Biochemist: The target is a predicted glyoxalase/bleomycin resistance protein/dioxygenase from Acholeplasmataceae, with this sequence: MFKRIDTAFVYVSNMEASVNWYKEILGLKVALDYPGYVSFKLGETYLTLIQNKDQINQKFSTFNFFVDDAFATHQYLTEKFVEVTEIKSDGVDHFAFFDLDGNRLEICSFK

The starting nanobody, numbered sequentially along its chain, is: QVQLQESGGGLVQAGGSLRLSCAASGRSFSTYDMGWFRQAPGKEREFVAAIKKDGSFTYDADSVKGRFAISRDNAKNTVYLQMNSLKPEDTAVYYCAAATKGRSITISSFVLYWGQGTQVTVSS

In silico complex, binder last:
């Protein structure tokens, strides 16, 4: 029946600029590239950018990234001048960061 | 829209010091992250140093770490690059750069505004 969450969606205003940002800053690899729809491969799942500025969400994220080390990731993003929140460690290590459009993206790390 | 003008370049002996200034004209200087890039003849423009809009964080390229220091004075709409212990390989045209929130000032393709550049020549 249901097997996995296949993709998470992020809405962006300028596809070319956002694809470049996700490639350069997050190191993601493009898997599918259609007008207004670009997906990056993340393990067995995808992250998909949809061009639609009216749906940009700056309030909260509906998914998070898993990373091996939230502190190392936080330092990396800070050195790239990406806006980040303070790391919180309340069962898992987690923080948020923001893309070109101000979409809130969240990271977690646990052992 | 911001206009950037560098000054303070020139000829200096190896081991010497220079201070570059970048004067910004236009509104909202305090909303930009600021940086310095440089380009040697026949090479690509490379990142040198950057400073957050509020001055709370700076980041230097490995090649200049410990020798160069970026600073800013938002009251004067000016960014500085203090360059110490200069080496011949620091010879380049130095460019002031600005980027808005959400763009990484450390990556040249995300820079919104460039200065005209100032030549720094370090002789051995």
């Amino acid at each position: 029946m249901f097997k996995r969450i296949d993709t998470a969606f992020v809405y962006v205003s300028n596809m070319e600029a956002s694809v470049n940002w996700y490639k350069e800053i997050l190191g993601l690899k493009v898997a599918l590239d259609y007008p207004g729809y670009v997906s990056f491969k993340l393990g067995e799942t995808y992250l998909t950018l949809i061009q639609n500025k009216d749906q940009i969400n700056q309030k909260f994220s509906t998914f998070n990234f898993f990373v091996d080390d939230a502190f190392a990731t936080h330092q990396y993003l800070t050195e790239k001048f990406v806006e980040v929140t303070e790391i919180k460690s309340d069962g898992v290590d987690h923080f948020a960061f923001f893309d070109l459009d101000g979409n809130r993206l969240e990271i977690c790390s646990f052992k | 829209q911001v206009q950037l003008q560098e000054s303070g370049g020139g000829l200096v002996q190896a081991g010497g010091s220079l201070r570059l200034s970048c004067a910004a004209s236009g509104r909202s200087f305090s909303t930009y992250d600021m940086g310095w890039f440089r380009q040697a003849p026949g090479k690509e423009r490379e990142f040198v140093a950057a400073i957050k809009k509020d001055g709370s964080f700076t980041y230097d390229a490995d090649s200049v770490k410990g020798r160069f220091a970026i600073s800013r004075d938002n009251a004067k709409n000016t960014v500085y690059l203090q360059m110490n212990s200069l080496k011949p390989e620091d010879t380049a045209v130095y460019y002031c750069a600005a980027a808005t929130k959400g763009r990484s000032i450390t990556i040249s393709s995300f820079v919104l505004y460039w200065g005209q550049g100032t030549q720094v020549t370090v002789s051995s």

Structural biologist: Every structure and binding outcome here is computed, and none is measured.

Biochemist: What is the predicted consequence of p.Tyr59Asp + p.Ser104Gly in the binder?

Structural biologist: Reduced binding. In the starting design, Tyr59 in CDR2 lies against the target's Glu79 and Phe81, while Ser104 in CDR3 hydrogen-bonds to the backbone of target Lys80. The variant has no reliable placement. Aspartate may be repelled by Glu79, and glycine may loosen the loop, but their effects cannot be separated.

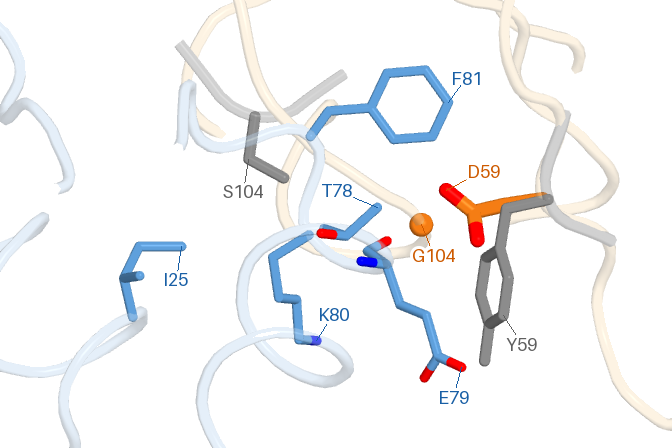
Binder p.Tyr59Asp + p.Ser104Gly laid onto the earlier pose near target Glu79, Lys80 and Phe81, with old side chains gray, new ones orange and target residues blue. Here and below, any dashes link polar atoms that lie close in one sampled model; the discussion ignores those that don't recur across predictions.

Biochemist: How does p.Ile107Val affect recognition?

Structural biologist: Predicted recognition looks essentially the same, so the starting design remains the current lead. Ile107 in CDR3 only grazes the target's Glu24 and Ile25, so trimming it may cost little, though the valine's own contacts are uncertain.

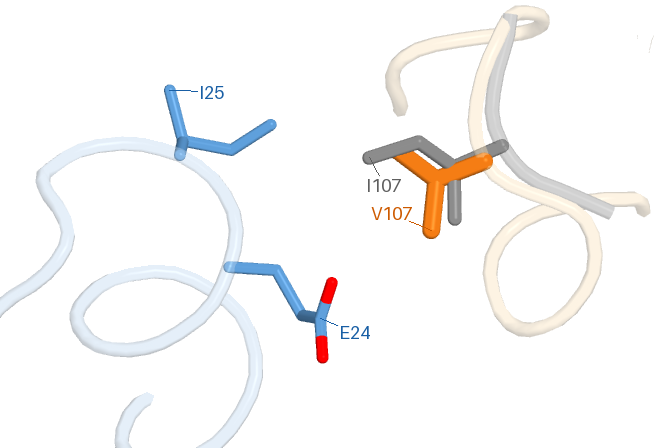
Binder p.Ile107Val beside target Glu24 and Ile25.

Biochemist: Assume p.Asp33Lys + p.Phe110Val. Is binding predicted to drop?

Structural biologist: Yes, it is. Asp33 in CDR1 rests on target Phe81, and Phe110 in CDR3 covers the target's helical Trp21 and Ile25. No dependable complex emerges. Reversing the charge at 33 could be the problem, or valine could be too short to reach the helix.

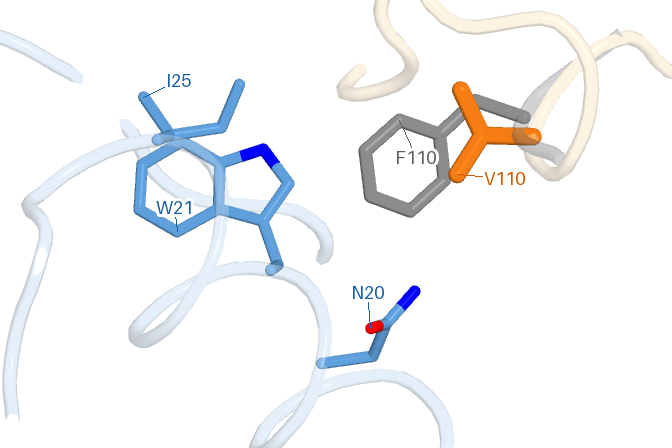
Binder p.Phe110Val laid onto the earlier pose near target Asn20, Trp21 and Ile25.

Biochemist: Is p.Ile107Phe + p.Phe110Tyr a help, a hindrance or neither?

Structural biologist: A predicted hindrance. Both positions face the target helix bearing Trp21, Glu24 and Ile25, and both replacements add bulk. Crowding is plausible, but the variant's position is too uncertain to show it.

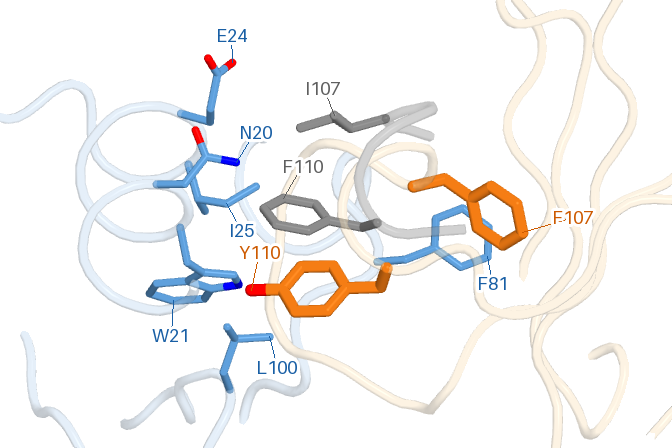
Binder p.Ile107Phe + p.Phe110Tyr laid onto the earlier pose near target Trp21, Glu24 and Ile25.

Biochemist: If we make p.Phe57Leu + p.Ser108Gly, do we lose affinity?

Structural biologist: Yes, predicted affinity falls. Phe57 in CDR2 spreads across the target's Thr78, Glu79 and Phe81, whereas Ser108 in CDR3 makes no lasting contact. The variant finds no convincing binding mode. Leucine may cover that patch less well than a flat ring, or glycine may make CDR3 too mobile.

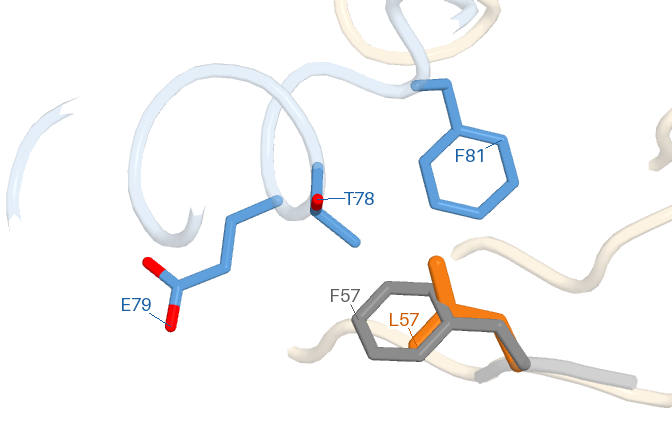
Binder p.Phe57Leu beside target Thr78, Glu79 and Phe81.

Biochemist: Does p.Asp33Tyr + p.Ile107Thr compromise binding relative to the current lead?

Structural biologist: Yes, in the prediction it does. A large ring replaces the aspartate next to target Phe81, and a polar group replaces the isoleucine near target Ile25. Either might fit poorly, and the new contacts cannot be established.

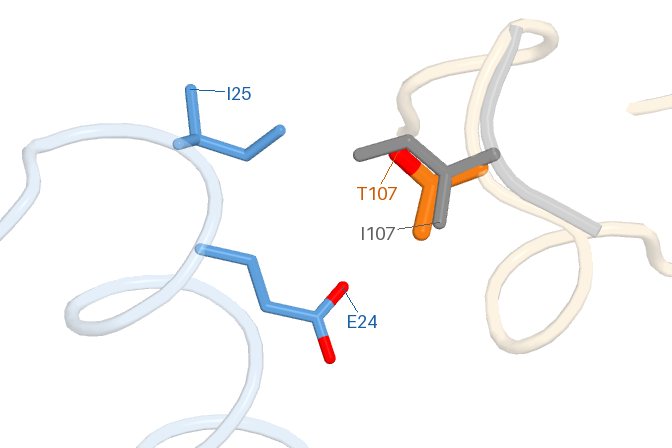
Binder p.Ile107Thr beside target Glu24 and Ile25.

Biochemist: Summarise the binding consequence of p.Tyr59His + p.Gly102Asn.

Structural biologist: Enhanced predicted binding, making this design the current lead. His59 keeps the tyrosine's packing against target Glu79 and Phe81. In CDR3, Asn102 preserves the glycine's backbone hydrogen bond to target Trp21, adds one to the backbone of target Asp99 and packs against target Leu100. That suggests a side chain is useful at 102, although histidine may share the credit.

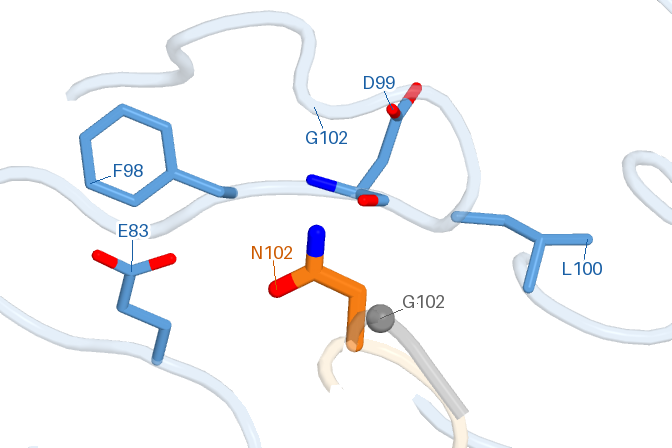
Binder p.Gly102Asn near target Glu83, Asp99 and Leu100.

Biochemist: Help me understand what p.Phe110Leu does to recognition.

Structural biologist: Predicted recognition improves, and Leu110 joins the current lead. Phe110 in the preceding design contacts the target's Asn20, Trp21, Glu24 and Ile25, and leucine keeps all but Glu24. Binder Ile107 now packs against that glutamate, and binder Ser109 gains hydrogen bonds to Asn20, though His59 loses touch with target Phe81. I infer that leucine still reaches the hydrophobic patch while letting its neighbours settle against the helix.

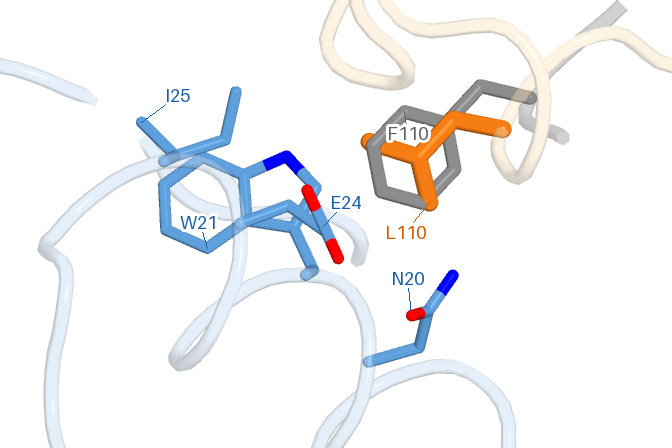
Binder p.Phe110Leu beside target Asn20, Trp21, Glu24 and Ile25.

Biochemist: Suppose we introduce p.Arg103Ala + p.Ile107Val. Is binding expected to drop?

Structural biologist: No, it's predicted to rise, and both replacements carry forward. Arg103 in CDR3 packs against target Leu100, while alanine just brushes Leu100 and Trp21. Val107 keeps target Glu24 but gives up Ile25. Binder His59 regains target Phe81, and Ser109 loses its backbone hydrogen bond to target Asn20. These contacts don't readily explain the gain. Valine alone is neutral in the starting design, which hints at a role for alanine, but the background differs.

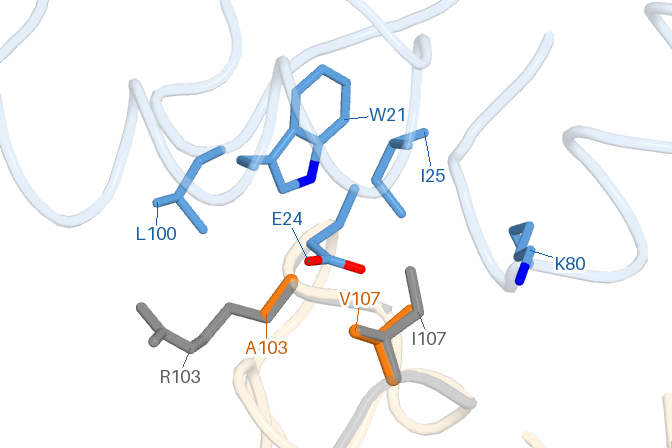
Binder p.Arg103Ala + p.Ile107Val near target Trp21, Glu24, Ile25 and Leu100.

Biochemist: What is your verdict on p.Asn102Tyr + p.Leu110Tyr?

Structural biologist: A major hindrance, as predicted. In the current lead, Asn102 hydrogen-bonds to target Trp21 through its own backbone and now also to the backbone of target Glu83. Leu110 sits on target Trp21 and Ile25. With both tyrosines there is no trustworthy pose, perhaps because rigid rings fit these sites badly.

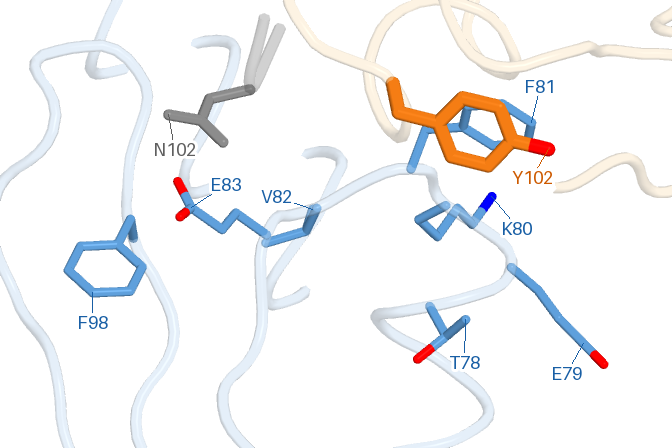
Binder p.Asn102Tyr laid onto the earlier pose near target Phe81, Glu83 and Phe98.

Biochemist: Would p.Asn102Gly + p.Ser109Ala cost us affinity?

Structural biologist: Yes, predicted affinity falls sharply. Gly102 retains the backbone bond to target Trp21 but loses the link to Glu83. Ala109 lacks the hydroxyl of serine and only skims target Asn20, with no hydrogen bond. Removing polar anchors at both sites probably explains the fall, in unknown proportions.

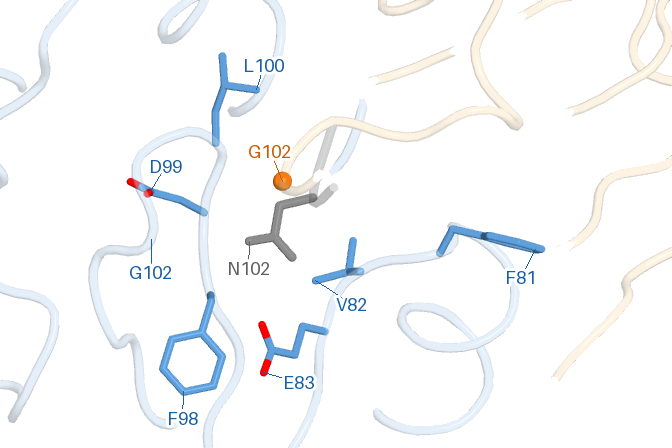
Binder p.Asn102Gly near target Glu83, Phe98 and Leu100.

Biochemist: Is binding compromised by p.Asn102Leu + p.Ser104Tyr?

Structural biologist: Yes, severely in the model. Leucine's side chain cannot hydrogen-bond to the target's Glu83 backbone, and tyrosine is probably too long to reproduce serine's bond to the target's Lys80 backbone. Those are inferences, since the variant has no settled placement.

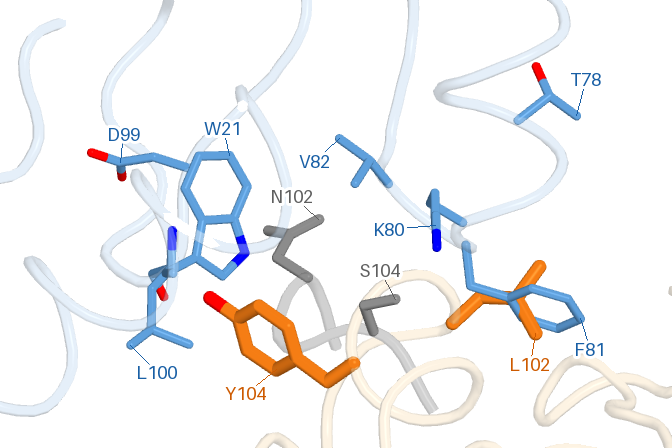
Binder p.Asn102Leu + p.Ser104Tyr laid onto the earlier pose near target Trp21, Lys80 and Phe81.

Biochemist: Sum up p.Ser109Arg + p.Leu110Tyr for binding.

Structural biologist: Greatly reduced predicted binding. Arg109 trades serine's hydrogen bond to target Asn20 for packing and a salt bridge with target Glu24. Tyr110 stays on target Trp21 and Ile25, and hydrogen-bonds to Glu24 and the backbones of Asn20 and Trp21. Binder Val107 loses Glu24. The new contacts look attractive and don't explain so large a fall. Possibly the bulkier pair disturbs how the loop sits.

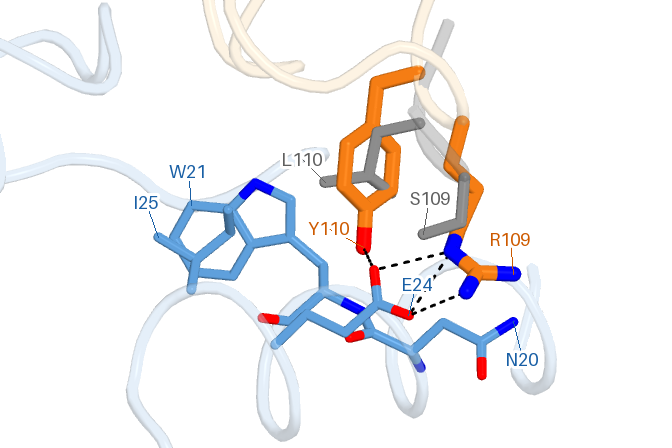
Binder p.Ser109Arg + p.Leu110Tyr beside target Asn20, Trp21, Glu24 and Ile25.

Biochemist: What happens to recognition with p.Lys101Arg?

Structural biologist: Predicted recognition suffers. Lys101 in CDR3 forms a salt bridge with target Glu83, whereas arginine makes only glancing contact with Glu83 and Phe81. The charge is unchanged, so the geometry of lysine's compact amino group seems to matter here.

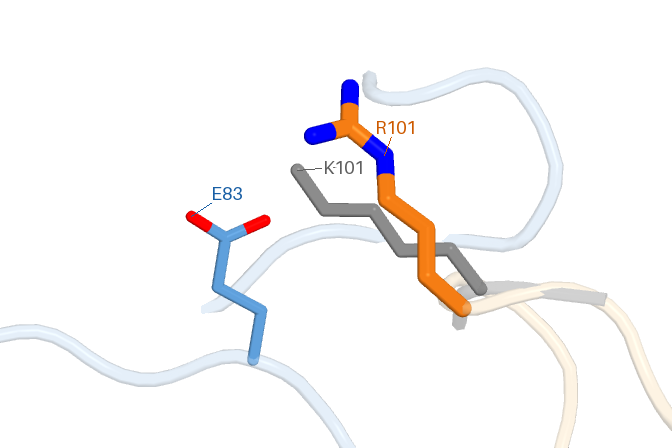
Binder p.Lys101Arg beside target Glu83.

Biochemist: With p.Thr106Asn + p.Leu110Phe, is binding predicted to drop?

Structural biologist: Yes, steeply. Thr106 in CDR3 packs against target Lys80 and Phe81, and asparagine exchanges that for a hydrogen bond to the backbone of target Glu79. Phe110 keeps target Trp21 and Ile25 and adds Asn20, but binder Ser109 loses its hydrogen bond to Asn20. This fits the earlier preference for leucine, though the lost threonine packing may also contribute.

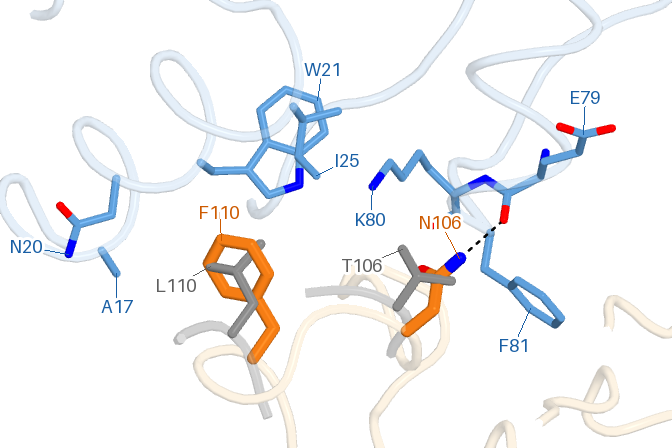
Binder p.Thr106Asn + p.Leu110Phe near target Asn20, Trp21, Glu79 and Phe81.

Biochemist: Does p.Ala50Gly + p.Asn102Arg help, hinder or do neither?

Structural biologist: It is predicted to help, and this design becomes the current lead. Ala50 in CDR2 packs against target Phe81, which glycine scarcely reaches. Arg102 keeps the backbone bond to target Trp21, replaces the bond to the Glu83 backbone with a salt bridge to its side chain, and lies along the target's Phe98, Leu100 and Gly102. A long, flexible chain with a charged tip seems to suit that mixed surface. Glycine may also give Phe81 room, so neither replacement gets sole credit.

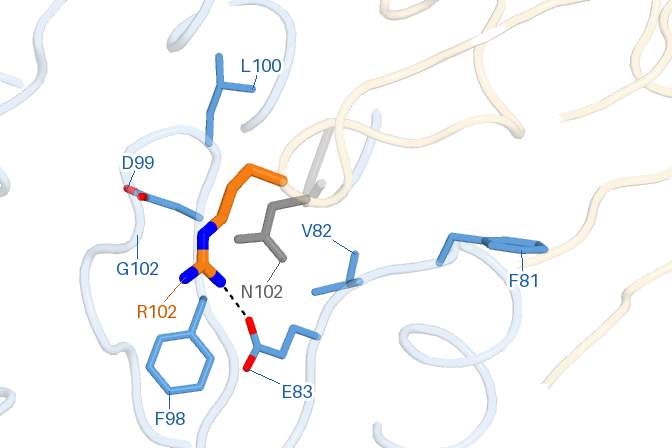
Binder p.Asn102Arg near target Glu83, Phe98, Leu100 and Gly102.

Biochemist: If we make p.Gly50Ala + p.His59Tyr, is affinity lost?

Structural biologist: Yes, predicted affinity declines. Ala50 restores packing on target Phe81, and Tyr59 contacts target Glu79 and Phe81 just as histidine does, but binder Phe57 loses Glu79. The extra bulk may shift CDR2. Since Arg102 is retained, at least one of Gly50 and His59 appears to contribute to the current lead.

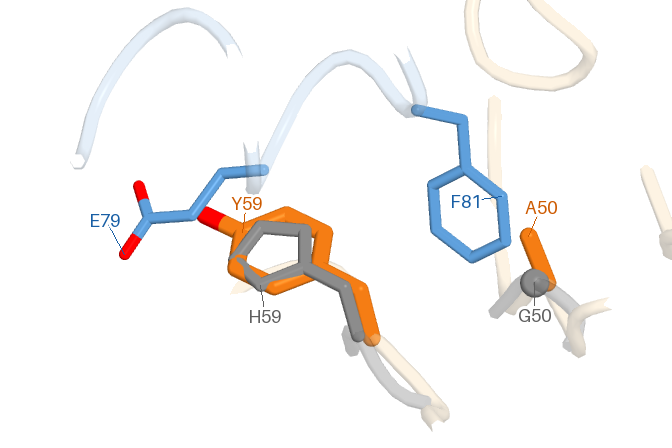
Binder p.Gly50Ala + p.His59Tyr beside target Glu79 and Phe81.

Biochemist: Against the current lead, does p.Gly50Arg + p.Thr106Val compromise binding?

Structural biologist: Yes, it is predicted to be far weaker, with no credible complex. Arginine may overfill the space that Gly50 leaves beside target Phe81. Valine resembles the threonine that rests on target Lys80 and Phe81 but lacks its hydroxyl, which could matter too.

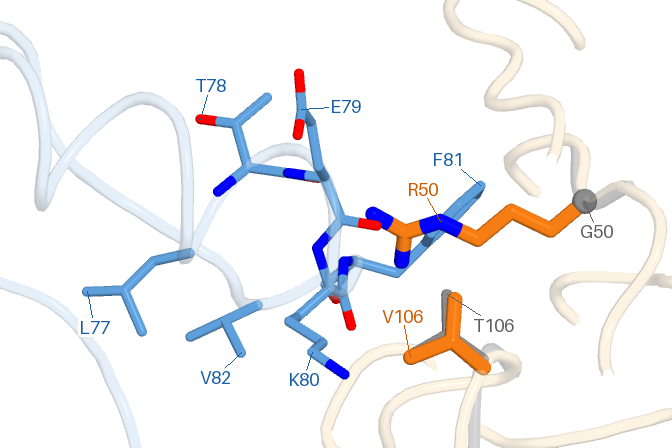
Binder p.Gly50Arg + p.Thr106Val laid onto the earlier pose near target Glu79, Lys80 and Phe81.

Biochemist: And the binding consequence of p.Gly50Ala + p.Ile105Leu?

Structural biologist: Much reduced predicted binding. Ile105 in CDR3 packs against target Phe81, which Gly50 lightly touches. The variant cannot be placed reliably. Adding a methyl group and moving a branch point are small changes, so the fit around that ring may be tight.

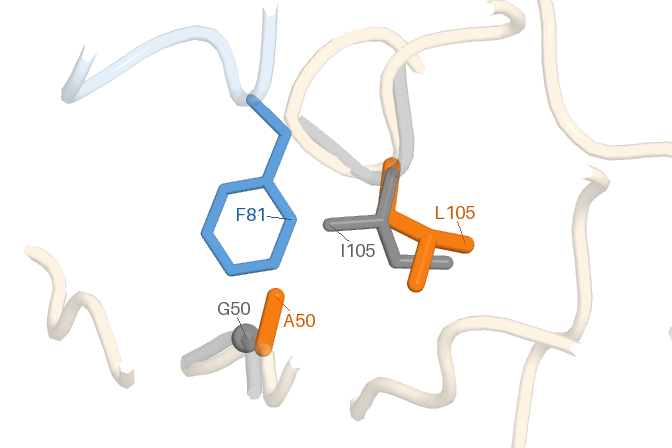
Binder p.Gly50Ala + p.Ile105Leu beside target Phe81.

Biochemist: Which design comes out best overall?

Structural biologist: The one carrying p.Ala50Gly + p.Tyr59His + p.Gly102Arg + p.Arg103Ala + p.Ile107Val + p.Phe110Leu relative to the start. Its predicted binding is far better, and its interface is modelled with confidence.

Its sequence is: QVQLQESGGGLVQAGGSLRLSCAASGRSFSTYDMGWFRQAPGKEREFVAGIKKDGSFTHDADSVKGRFAISRDNAKNTVYLQMNSLKPEDTAVYYCAAATKRASITVSSLVLYWGQGTQVTVSS

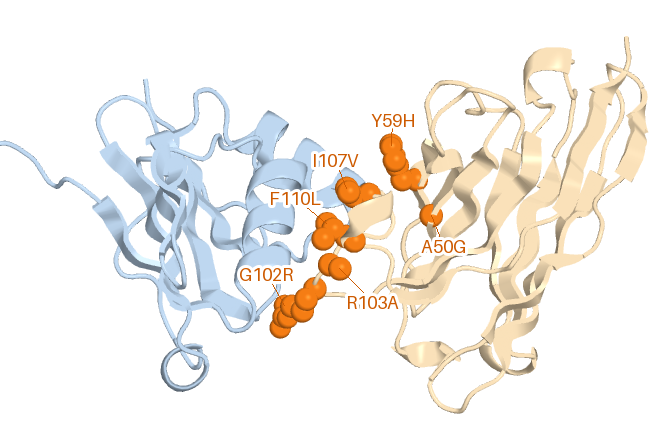
The whole final complex, with the target pale blue, the binder pale orange and side chains that differ from the start as orange spheres.

Biochemist: What does this target want from a binder?

Structural biologist: The predictions favor a close fit around target Phe81, supplied by binder Lys52, Phe57, His59, Ile105 and Thr106, with Gly50 leaving room. At binder position 102 they favor a side chain that can bond to target Glu83, with arginine also covering Phe98 and Leu100. The binder backbone at 102 and at the small Ala103 hydrogen-bonds to target Trp21.

Along the target's Asn20 to Ile25 helix, they favor moderate size, with binder Leu110 on Trp21 and Ile25, and Val107 against Glu24. Small hydrogen-bonding serines at binder positions 104 and 109 hold the target's Lys80 backbone and Asn20.

They disfavor phenylalanine in place of Leu110, and arginine in place of Lys101, although that lysine's salt bridge is not among the final contacts. Less certainly, because the evidence comes from paired replacements, they argue against tyrosine at 110, tyrosine or leucine at 102, bulk at 50 and the loss of either serine.